# Substitutions in a minibinder against a Rhizoctonia solani A/B barrel protein

The target is a stress-response A/B barrel domain-containing protein from Rhizoctonia solani, possibly just one domain of it. The site lies mainly on two helical stretches, with a neighbouring strand at its edge.

Target sequence: MIIHCVLFKINDGDEEYKKKIRAAIEAALRAVPTISKEAEFGPPISLGDSKEYDFALIARFPDRTALDAYAKDPKHEEAKEKVIYPNVKREETIVYDLEYGANSEA

Starting binder, a helical protein of 91 residues: SMEEKIESLRDAIELLFDMYEEMMEEEDPEKKAMERANFEFFFEAVMHFLKSLIRETKGESEELREMYELLKENFRRIQQKYLEEARALLQ

In silico complex, binder last:
């Protein structure tokens, strides 16, 4: 089992802009056929601990193959080019993937 | 929650219409073509999200139904108008 965690810093702007960009990222990534059906998106509960990260994706994949299929999906690449990269501080984006449980069962 | 997803979809639809207006006002043909490609990509993403929520609610949400009809009607008109403008420029 893999947890795919992505933290975004949306570009500077007013709250109306940020609301729209958060919605755009969610819509674009949910449209990727290989994304986890259980993917969730949202802003942080606590701004004090967020280090200015203002939007996150949490998705679960059954194995590395499923994560790789999502990473290579043409719709995922298009979402990055058309929606994410223009509106997010790309160099500050955190991708944190962890694997657990599967090693003890294999 | 479903209410949060519907709110997110509502915000995405507002952005979609903002993108349409920006595309229609763009005078540079190269920028307009890029904006059209971005709009079409995002329209498809919004429609996918909407259809997913309609399926999850088993077609019982009146708000989602109204969103679907609004997008379907405007998408058809937007394509037709753009094609007619291009035809006029080619004459």
């Amino acid at each position: 089992m893999i947890i795919h965690c992505v933290l975004f810093k949306i570009n500077d702007g007013d709250e109306e802009y940020k609301k729209k960009i958060r919605a755009a990222i969610e819509a674009a990534l949910r449209a990727v056929p290989t994304i986890s059906k259980e993917a969730e998106f949202g802003p942080p509960i606590s701004l004090g601990d967020s280090k200015e990260y203002d939007f996150a994706l949490i998705a679960r994949f059954p194995d590395r193959t499923a994560l790789d299929a999502y990473a290579k999906d043409p719709k995922h690449e298009e979402a990055k080019e058309k929606v994410i990269y223009p509106n997010v501080k790309r160099e500050e984006t955190i991708v944190y993937d962890l694997e657990y449980g599967a090693n003890s069962e294999a | 929650s479903m209410e949060e997803k519907i709110e997110s979809l509502r915000d995405a639809i507002e952005l979609l219409f903002d993108m349409y207006e920006e595309m229609m006002e763009e005078e540079d043909p190269e920028k307009k073509a890029m904006e059209r490609a971005n709009f079409e990509f995002f329209f498809e993403a919004v429609m996918h999200f909407l259809k997913s929520l309609i399926r999850e609610t088993k077609g019982e949400s009146e708000e989602l139904r109204e969103m679907y009809e609004l997008l379907k009607e405007n998408f058809r008109r937007i394509q037709q108008k753009y094609l007619e403008e291009a035809r006029a420029l080619l004459q």

All structures and outcomes here were computed rather than measured, so real binding may differ. Each variant carried two substitutions in the binder and was compared with the parent sequence, meaning the best design up to that point.

## Glu14 to Tyr and His48 to Tyr

Judged against the parent sequence, Glu14 to Tyr with His48 to Tyr conferred greatly diminished predicted binding. In helix 1, Glu14 had grazed the target's Lys20, whereas Tyr14 found no lasting partner. In helix 2, Tyr48 kept the histidine's contact with target Ala31 and also reached Arg30. These contacts hardly explain so large a drop.

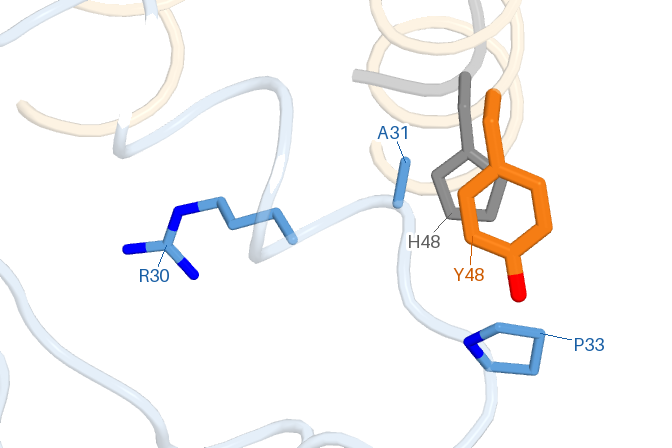
His48 to Tyr beside target Arg30, Ala31 and Pro33, with the old side chain gray, the new one orange and target residues blue. Throughout, dashed lines are the polar contacts of just the one model drawn; the text follows the consensus of the predictions, so the two can differ.

## His48 to Ser and Phe49 to Tyr

The predicted verdict on His48 to Ser with Phe49 to Tyr was a loss. Tyr49, in helix 2, lay against target Glu26, Ala27 and Arg30 as phenylalanine had, adding hydrogen bonds to Glu26 and Arg30. The short Ser48 scarcely reached target Ala31, which may have outweighed those bonds.

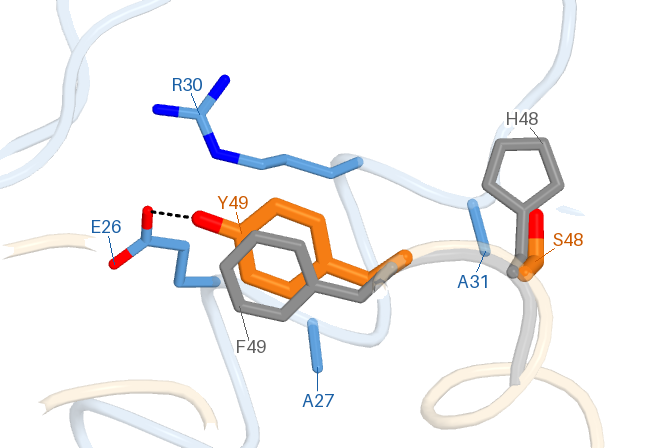
Phe49 to Tyr and His48 to Ser near target Glu26, Ala27, Arg30 and Ala31.

## Glu14 to Tyr and Ala45 to Trp

With Glu14 to Tyr and Ala45 to Trp, the modelled hold on the target was far looser, and no reliable pose emerged. Ala45, in helix 2, had sat just within reach of target Ala27, Ala28 and Ala31, probably leaving little room for an indole. However, Tyr14 had already featured in one large loss.

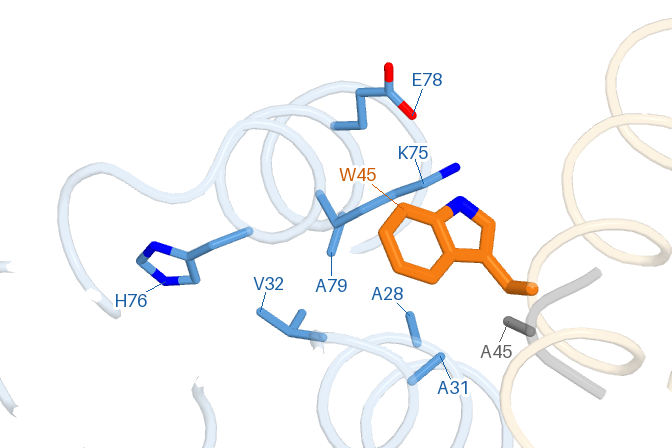
Ala45 to Trp among target Ala28, Ala31, Lys75, Glu78 and Ala79.

## Lys5 to Arg and Glu44 to Leu

Lys5 to Arg with Glu44 to Leu sharply diminished predicted binding and left the binder's placement uncertain. Lys5, in helix 1, had been close to the target's like-charged Arg30, and arginine retained that charge. Leucine could not reproduce the salt bridge from Glu44, in helix 2, to target Lys75. Either substitution could have been responsible.

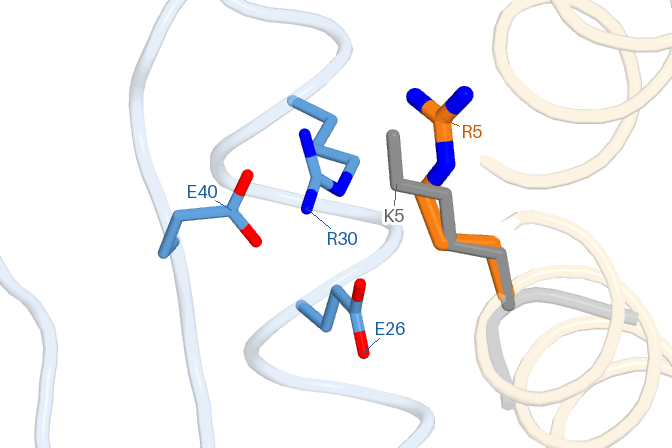
Lys5 to Arg, overlaid on the parent's pose, near target Glu26, Arg30 and Glu40.

## Leu15 to Asp and Ala45 to Ile

Leu15 to Asp with Ala45 to Ile came out as a heavy predicted loss, without a dependable pose. Leu15, in helix 1, had rested against target Lys20, whose long aliphatic stem suits a hydrophobic neighbour. Aspartate presumably gave up that packing, while the branched Ile45 may have crowded the target's alanines.

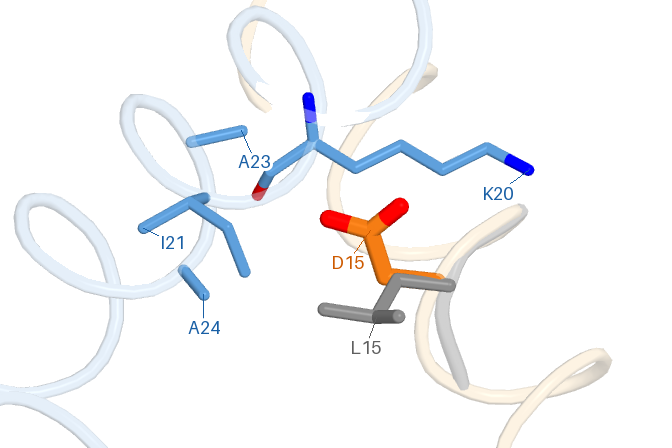
Leu15 to Asp, overlaid on the parent's pose, near target Lys20, Ile21, Ala23 and Ala24.

## Phe41 to Val and Phe49 to Ala

The expected grip was much weaker with Phe41 to Val and Phe49 to Ala, and no convincing complex formed. The binder's Phe41, in helix 2, had nestled among target Ala28, Glu78, Ala79, Lys82 and Val83, touching both helical stretches. Phe49 had covered target Glu26, Ala27 and Arg30. Removing both rings probably stripped away much of the buried surface.

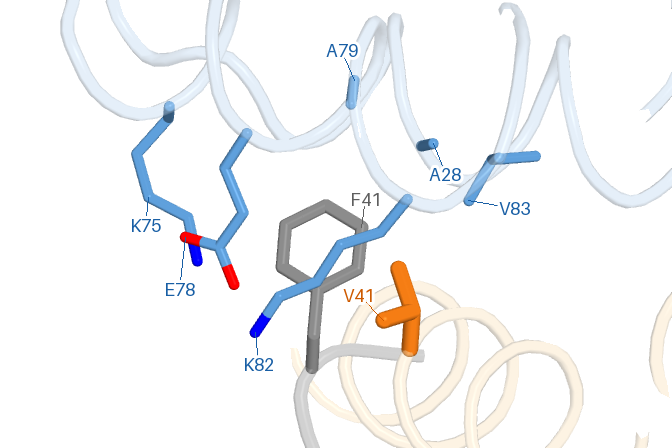
Phe41 to Val among target Ala28, Lys75, Glu78, Ala79, Lys82 and Val83.

## Phe42 to Ser and His48 to Gln

Relative to the parent sequence, Phe42 to Ser with His48 to Gln greatly reduced predicted binding, and the pose became unreliable. Phe42, in helix 2, had covered target Ala24, and His48 had leaned on target Ala31. A small polar serine is plausibly a poor cover for a methyl group, though its effect was not separated from the glutamine's.

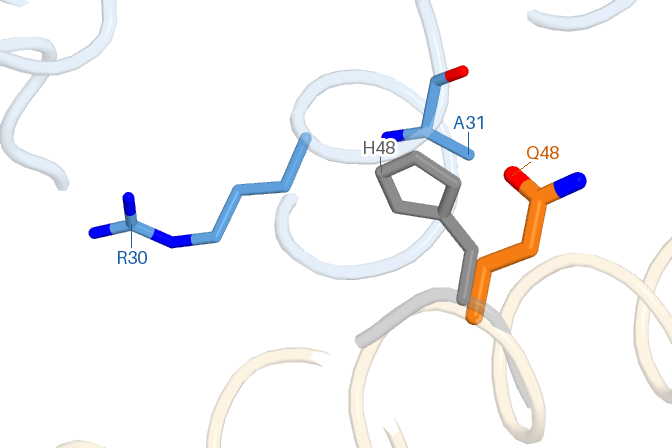
His48 to Gln beside target Arg30 and Ala31.

## His48 to Thr and Tyr82 to Leu

The computed result for His48 to Thr with Tyr82 to Leu was a loss. Thr48 preserved the packing against target Ala31, and the binder's position 82, in helix 4, had no stable contact with the target before or after. The contacts leave this decline unexplained.

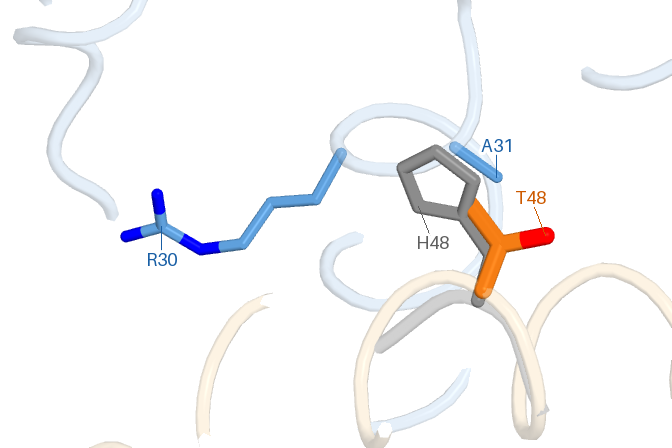
His48 to Thr beside target Arg30 and Ala31.

## Ala12 to Leu and Glu44 to Trp

The variant with Ala12 to Leu and Glu44 to Trp had a far looser predicted hold and no trustworthy pose. Ala12, in helix 1, had met target Ala23, and such alanine pairings let helices approach closely. Leucine may have wedged them apart, while tryptophan brought bulk in place of the charge that had paired with target Lys75.

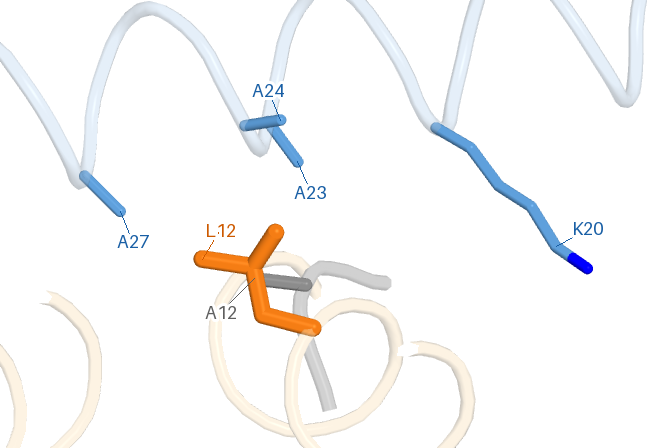
Ala12 to Leu facing target Lys20, Ala23, Ala24 and Ala27.

## Ala37 to Ser and Phe42 to Leu

Against the parent sequence, Ala37 to Ser with Phe42 to Leu conferred greatly improved predicted binding. Ala37, in helix 2, had only brushed target Lys82, but the serine formed a hydrogen bond to it. Leu42 still covered target Ala24, and its smaller hydrophobic side chain may have let the helices settle together more comfortably. Both substitutions were carried forward into the new parent sequence.

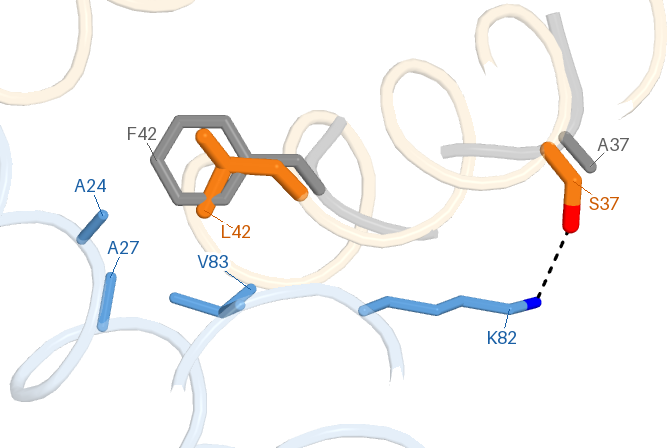
Phe42 to Leu and Ala37 to Ser near target Ala24, Ala27, Lys82 and Val83.

## Phe41 to Arg and Ala45 to Leu

Phe41 to Arg with Ala45 to Leu was a large predicted loss, with no credible docking. In this parent, the binder's Phe41 also touched target Lys75, and Ala45 sat against target Ala27. Arginine would bring positive charge into a partly nonpolar pocket flanked by lysines, and leucine again enlarged position 45. Either could have disrupted the fit.

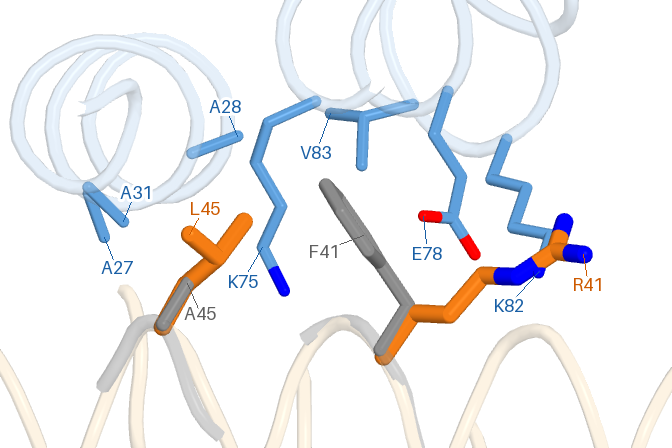
Phe41 to Arg and Ala45 to Leu, overlaid on the parent's pose, near target Ala27, Ala28, Lys75, Lys82 and Val83.

## Glu4 to Arg and Glu85 to Ser

The modelled hold became firmer with Glu4 to Arg and Glu85 to Ser. Glu4, in helix 1, had lacked a steady partner. Arg4 formed a salt bridge with target Glu26 and a hydrogen bond to the backbone of the target's own Phe41, despite lying near the like-charged target Arg30. Position 85, in helix 4, stayed out of contact, making arginine the likelier contributor. Both substitutions joined the parent sequence.

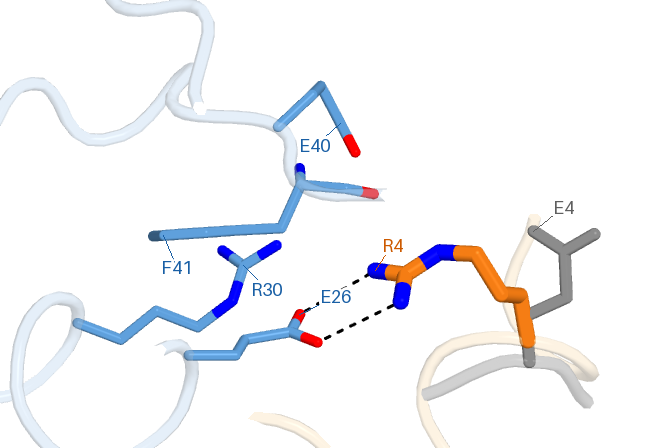
Glu4 to Arg near target Glu26, Arg30, Glu40 and Phe41.

## Arg4 to Ala and His48 to Thr

Compared with the updated parent, Arg4 to Ala with His48 to Thr diminished predicted binding. Ala4 lost the arginine's salt bridge and backbone hydrogen bond, a plausible cause, since Thr48 still met target Ala31. Elsewhere, the binder's Phe41 lost its packing against target Lys75, as did Ala45 against target Ala27.

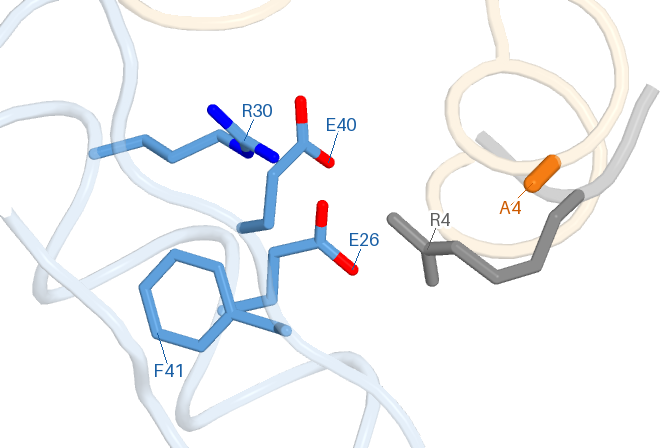
Arg4 to Ala near target Glu26, Arg30, Glu40 and Phe41.

## Ser8 to His and Asp18 to Gln

The prediction for Ser8 to His with Asp18 to Gln, both in helix 1, was a steep loss. His8 kept the serine's hydrogen bond to target Glu26 and added packing against target Ala23. Gln18 reduced a salt bridge with target Lys20 to a neutral hydrogen bond. The missing charge pair or the bulkier ring may have been costly.

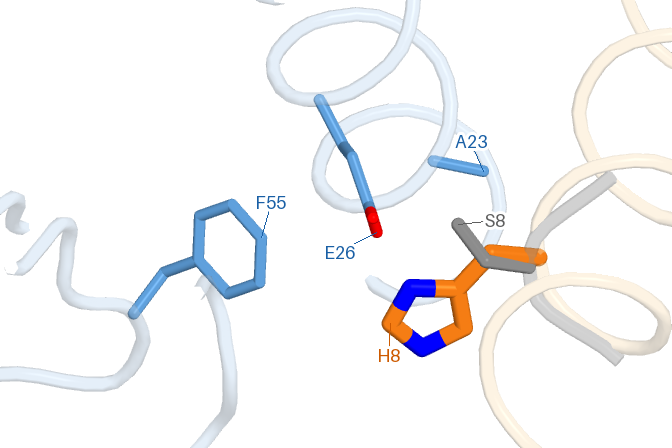
Ser8 to His near target Ala23, Glu26 and Phe55.

## Leu15 to Tyr and Val46 to Tyr

Leu15 to Tyr with Val46 to Tyr left the expected hold much looser. Tyr15 extended beyond target Lys20 to Ile21 and Ala24 and hydrogen bonded to Asn87. In helix 2, Tyr46 pressed on target Ala24 and Ala27, where valine had only skimmed Ala27.

The rings seem to have shifted the interface. Binder Glu14 now lay against target Lys20, and Leu42 traded target Ala24 for Val83. Arg4 lost its backbone hydrogen bond, and binder Phe41 lost its packing against target Lys75.

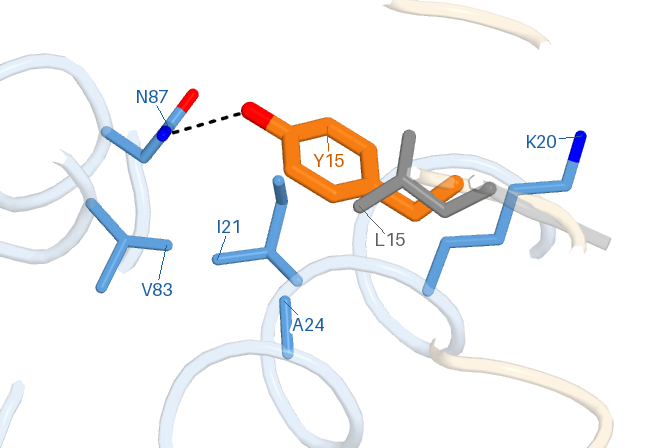
Leu15 to Tyr among target Lys20, Ile21, Ala24, Val83 and Asn87.

## Ala12 to Glu and Leu15 to Phe

Ala12 to Glu with Leu15 to Phe conferred far poorer predicted binding than the parent's. Glu12 spread from target Ala23 onto Ala24 and Ala27 and hydrogen bonded to the Ala24 backbone. Phe15 added target Ile21 and Ala24 to the existing Lys20 contact. Burying a carboxylate against alanines is probably costly, and both larger side chains may have hindered close helix packing.

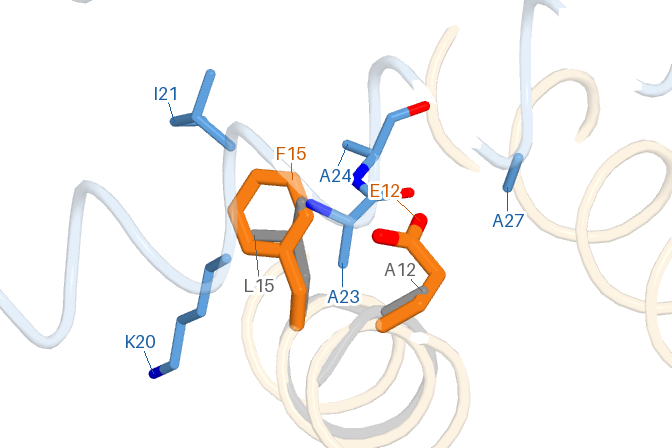
Ala12 to Glu and Leu15 to Phe facing target Lys20, Ile21, Ala23, Ala24 and Ala27.

## Arg4 to Glu and Ser37 to Ala

The computed verdict on Arg4 to Glu with Ser37 to Ala was a loss. These reversions removed the links to target Glu26 and the target's Phe41 backbone, along with the hydrogen bond to target Lys82. The result supports the value of those polar contacts without ranking them.

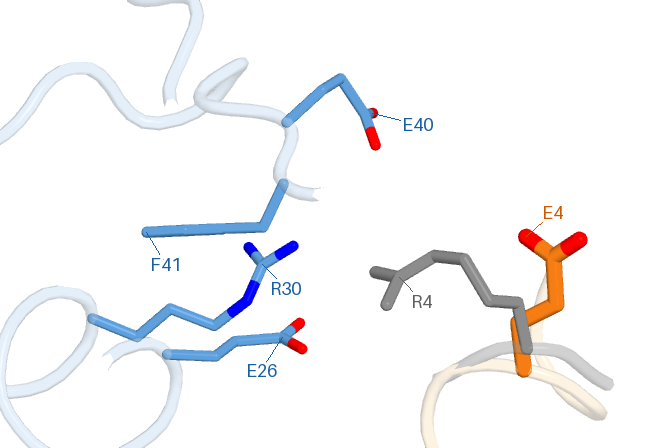
Arg4 to Glu near target Glu26, Arg30, Glu40 and Phe41.

## Asp11 to Tyr and Glu44 to Gln

With Asp11 to Tyr and Glu44 to Gln, the predicted hold was neither firmer nor looser. In helix 1, Asp11 had lain against target Lys19, and tyrosine covered Lys20 as well. Gln44 gave up the salt bridge and only glanced off target Lys75. Either the effects cancelled or both were minor, so that bridge appears dispensable here. The parent sequence was retained.

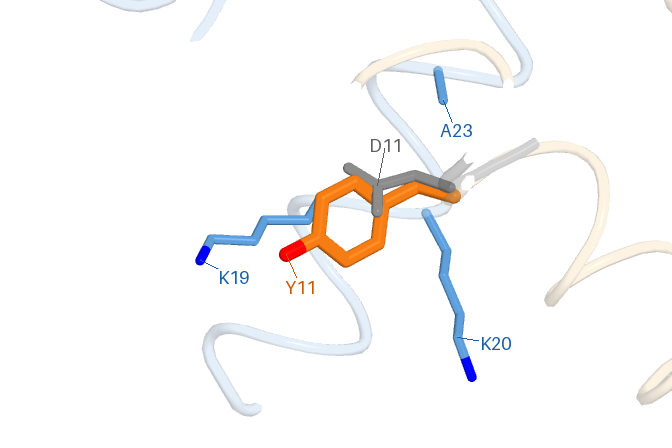
Asp11 to Tyr beside target Lys19, Lys20 and Ala23.

## His48 to Thr and Phe49 to Tyr

His48 to Thr with Phe49 to Tyr conferred essentially no change in predicted binding, and the parent sequence stayed. Thr48 maintained contact with target Ala31. Tyr49 remained against target Ala27 and Arg30, gaining a hydrogen bond to Arg30 but leaving Glu26. Meanwhile, Arg4 lost its backbone hydrogen bond, and binder Phe41 slipped off target Ala28 and Lys75, perhaps offsetting any benefit.

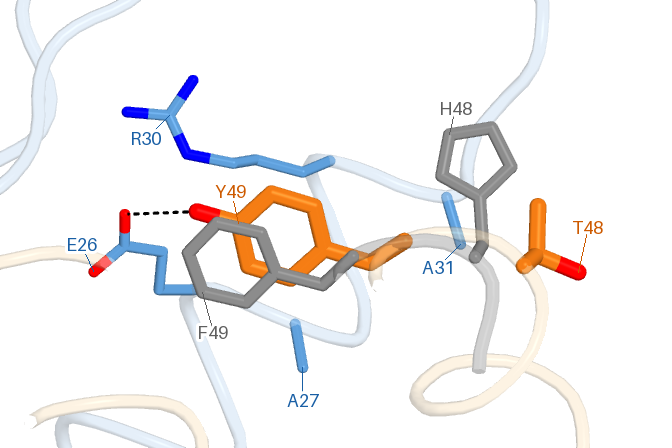
Phe49 to Tyr and His48 to Thr near target Glu26, Ala27, Arg30 and Ala31.

## The resulting design

The best design overall carried Glu4 to Arg, Ala37 to Ser, Phe42 to Leu and Glu85 to Ser. It was predicted to bind far better than the starting binder, with a confidently modelled interface.

Final sequence: SMERKIESLRDAIELLFDMYEEMMEEEDPEKKAMERSNFEFLFEAVMHFLKSLIRETKGESEELREMYELLKENFRRIQQKYLESARALLQ

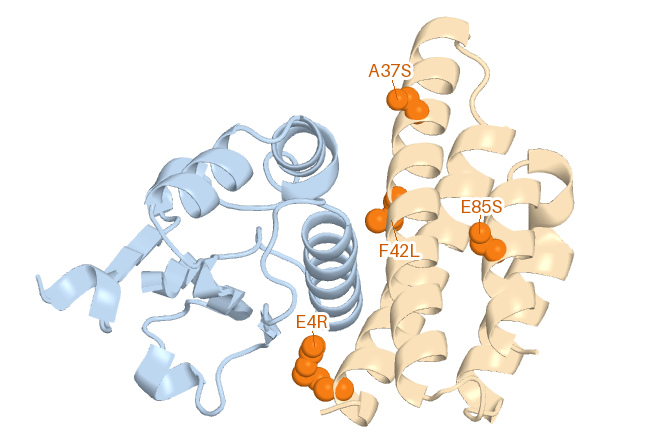
The final complex, with the target pale blue, the binder pale orange and side chains that differ from the start as orange spheres.

## What this target wants from a binder

Because substitutions came in pairs, the preferences at individual positions are inferences. The predictions favor binder helices 1 and 2 lying snugly over the target's alanine-rich surface. That means keeping Phe41 in the pocket between the target's helices, an aromatic ring at 49 over target Ala27 and Arg30, and leucines at 15 and 42 against target Lys20 and Ala24. Alanine suits binder positions 12 and 45, while histidine, or possibly threonine, covers target Ala31 from position 48.

Around this core, the predictions favor matched polar partners on the binder: Arg4 and Ser8 for target Glu26, Asp18 for target Lys20, and Ser37 for target Lys82. Glu44 pairs with target Lys75, though glutamine was tolerated alongside Tyr11.

The main things to avoid are stripping out the aromatic rings, putting charge into the core and adding bulk opposite the target's alanines. Every variant that enlarged binder position 12, 15, 45 or 46 was predicted to bind far worse, even when it made additional contacts.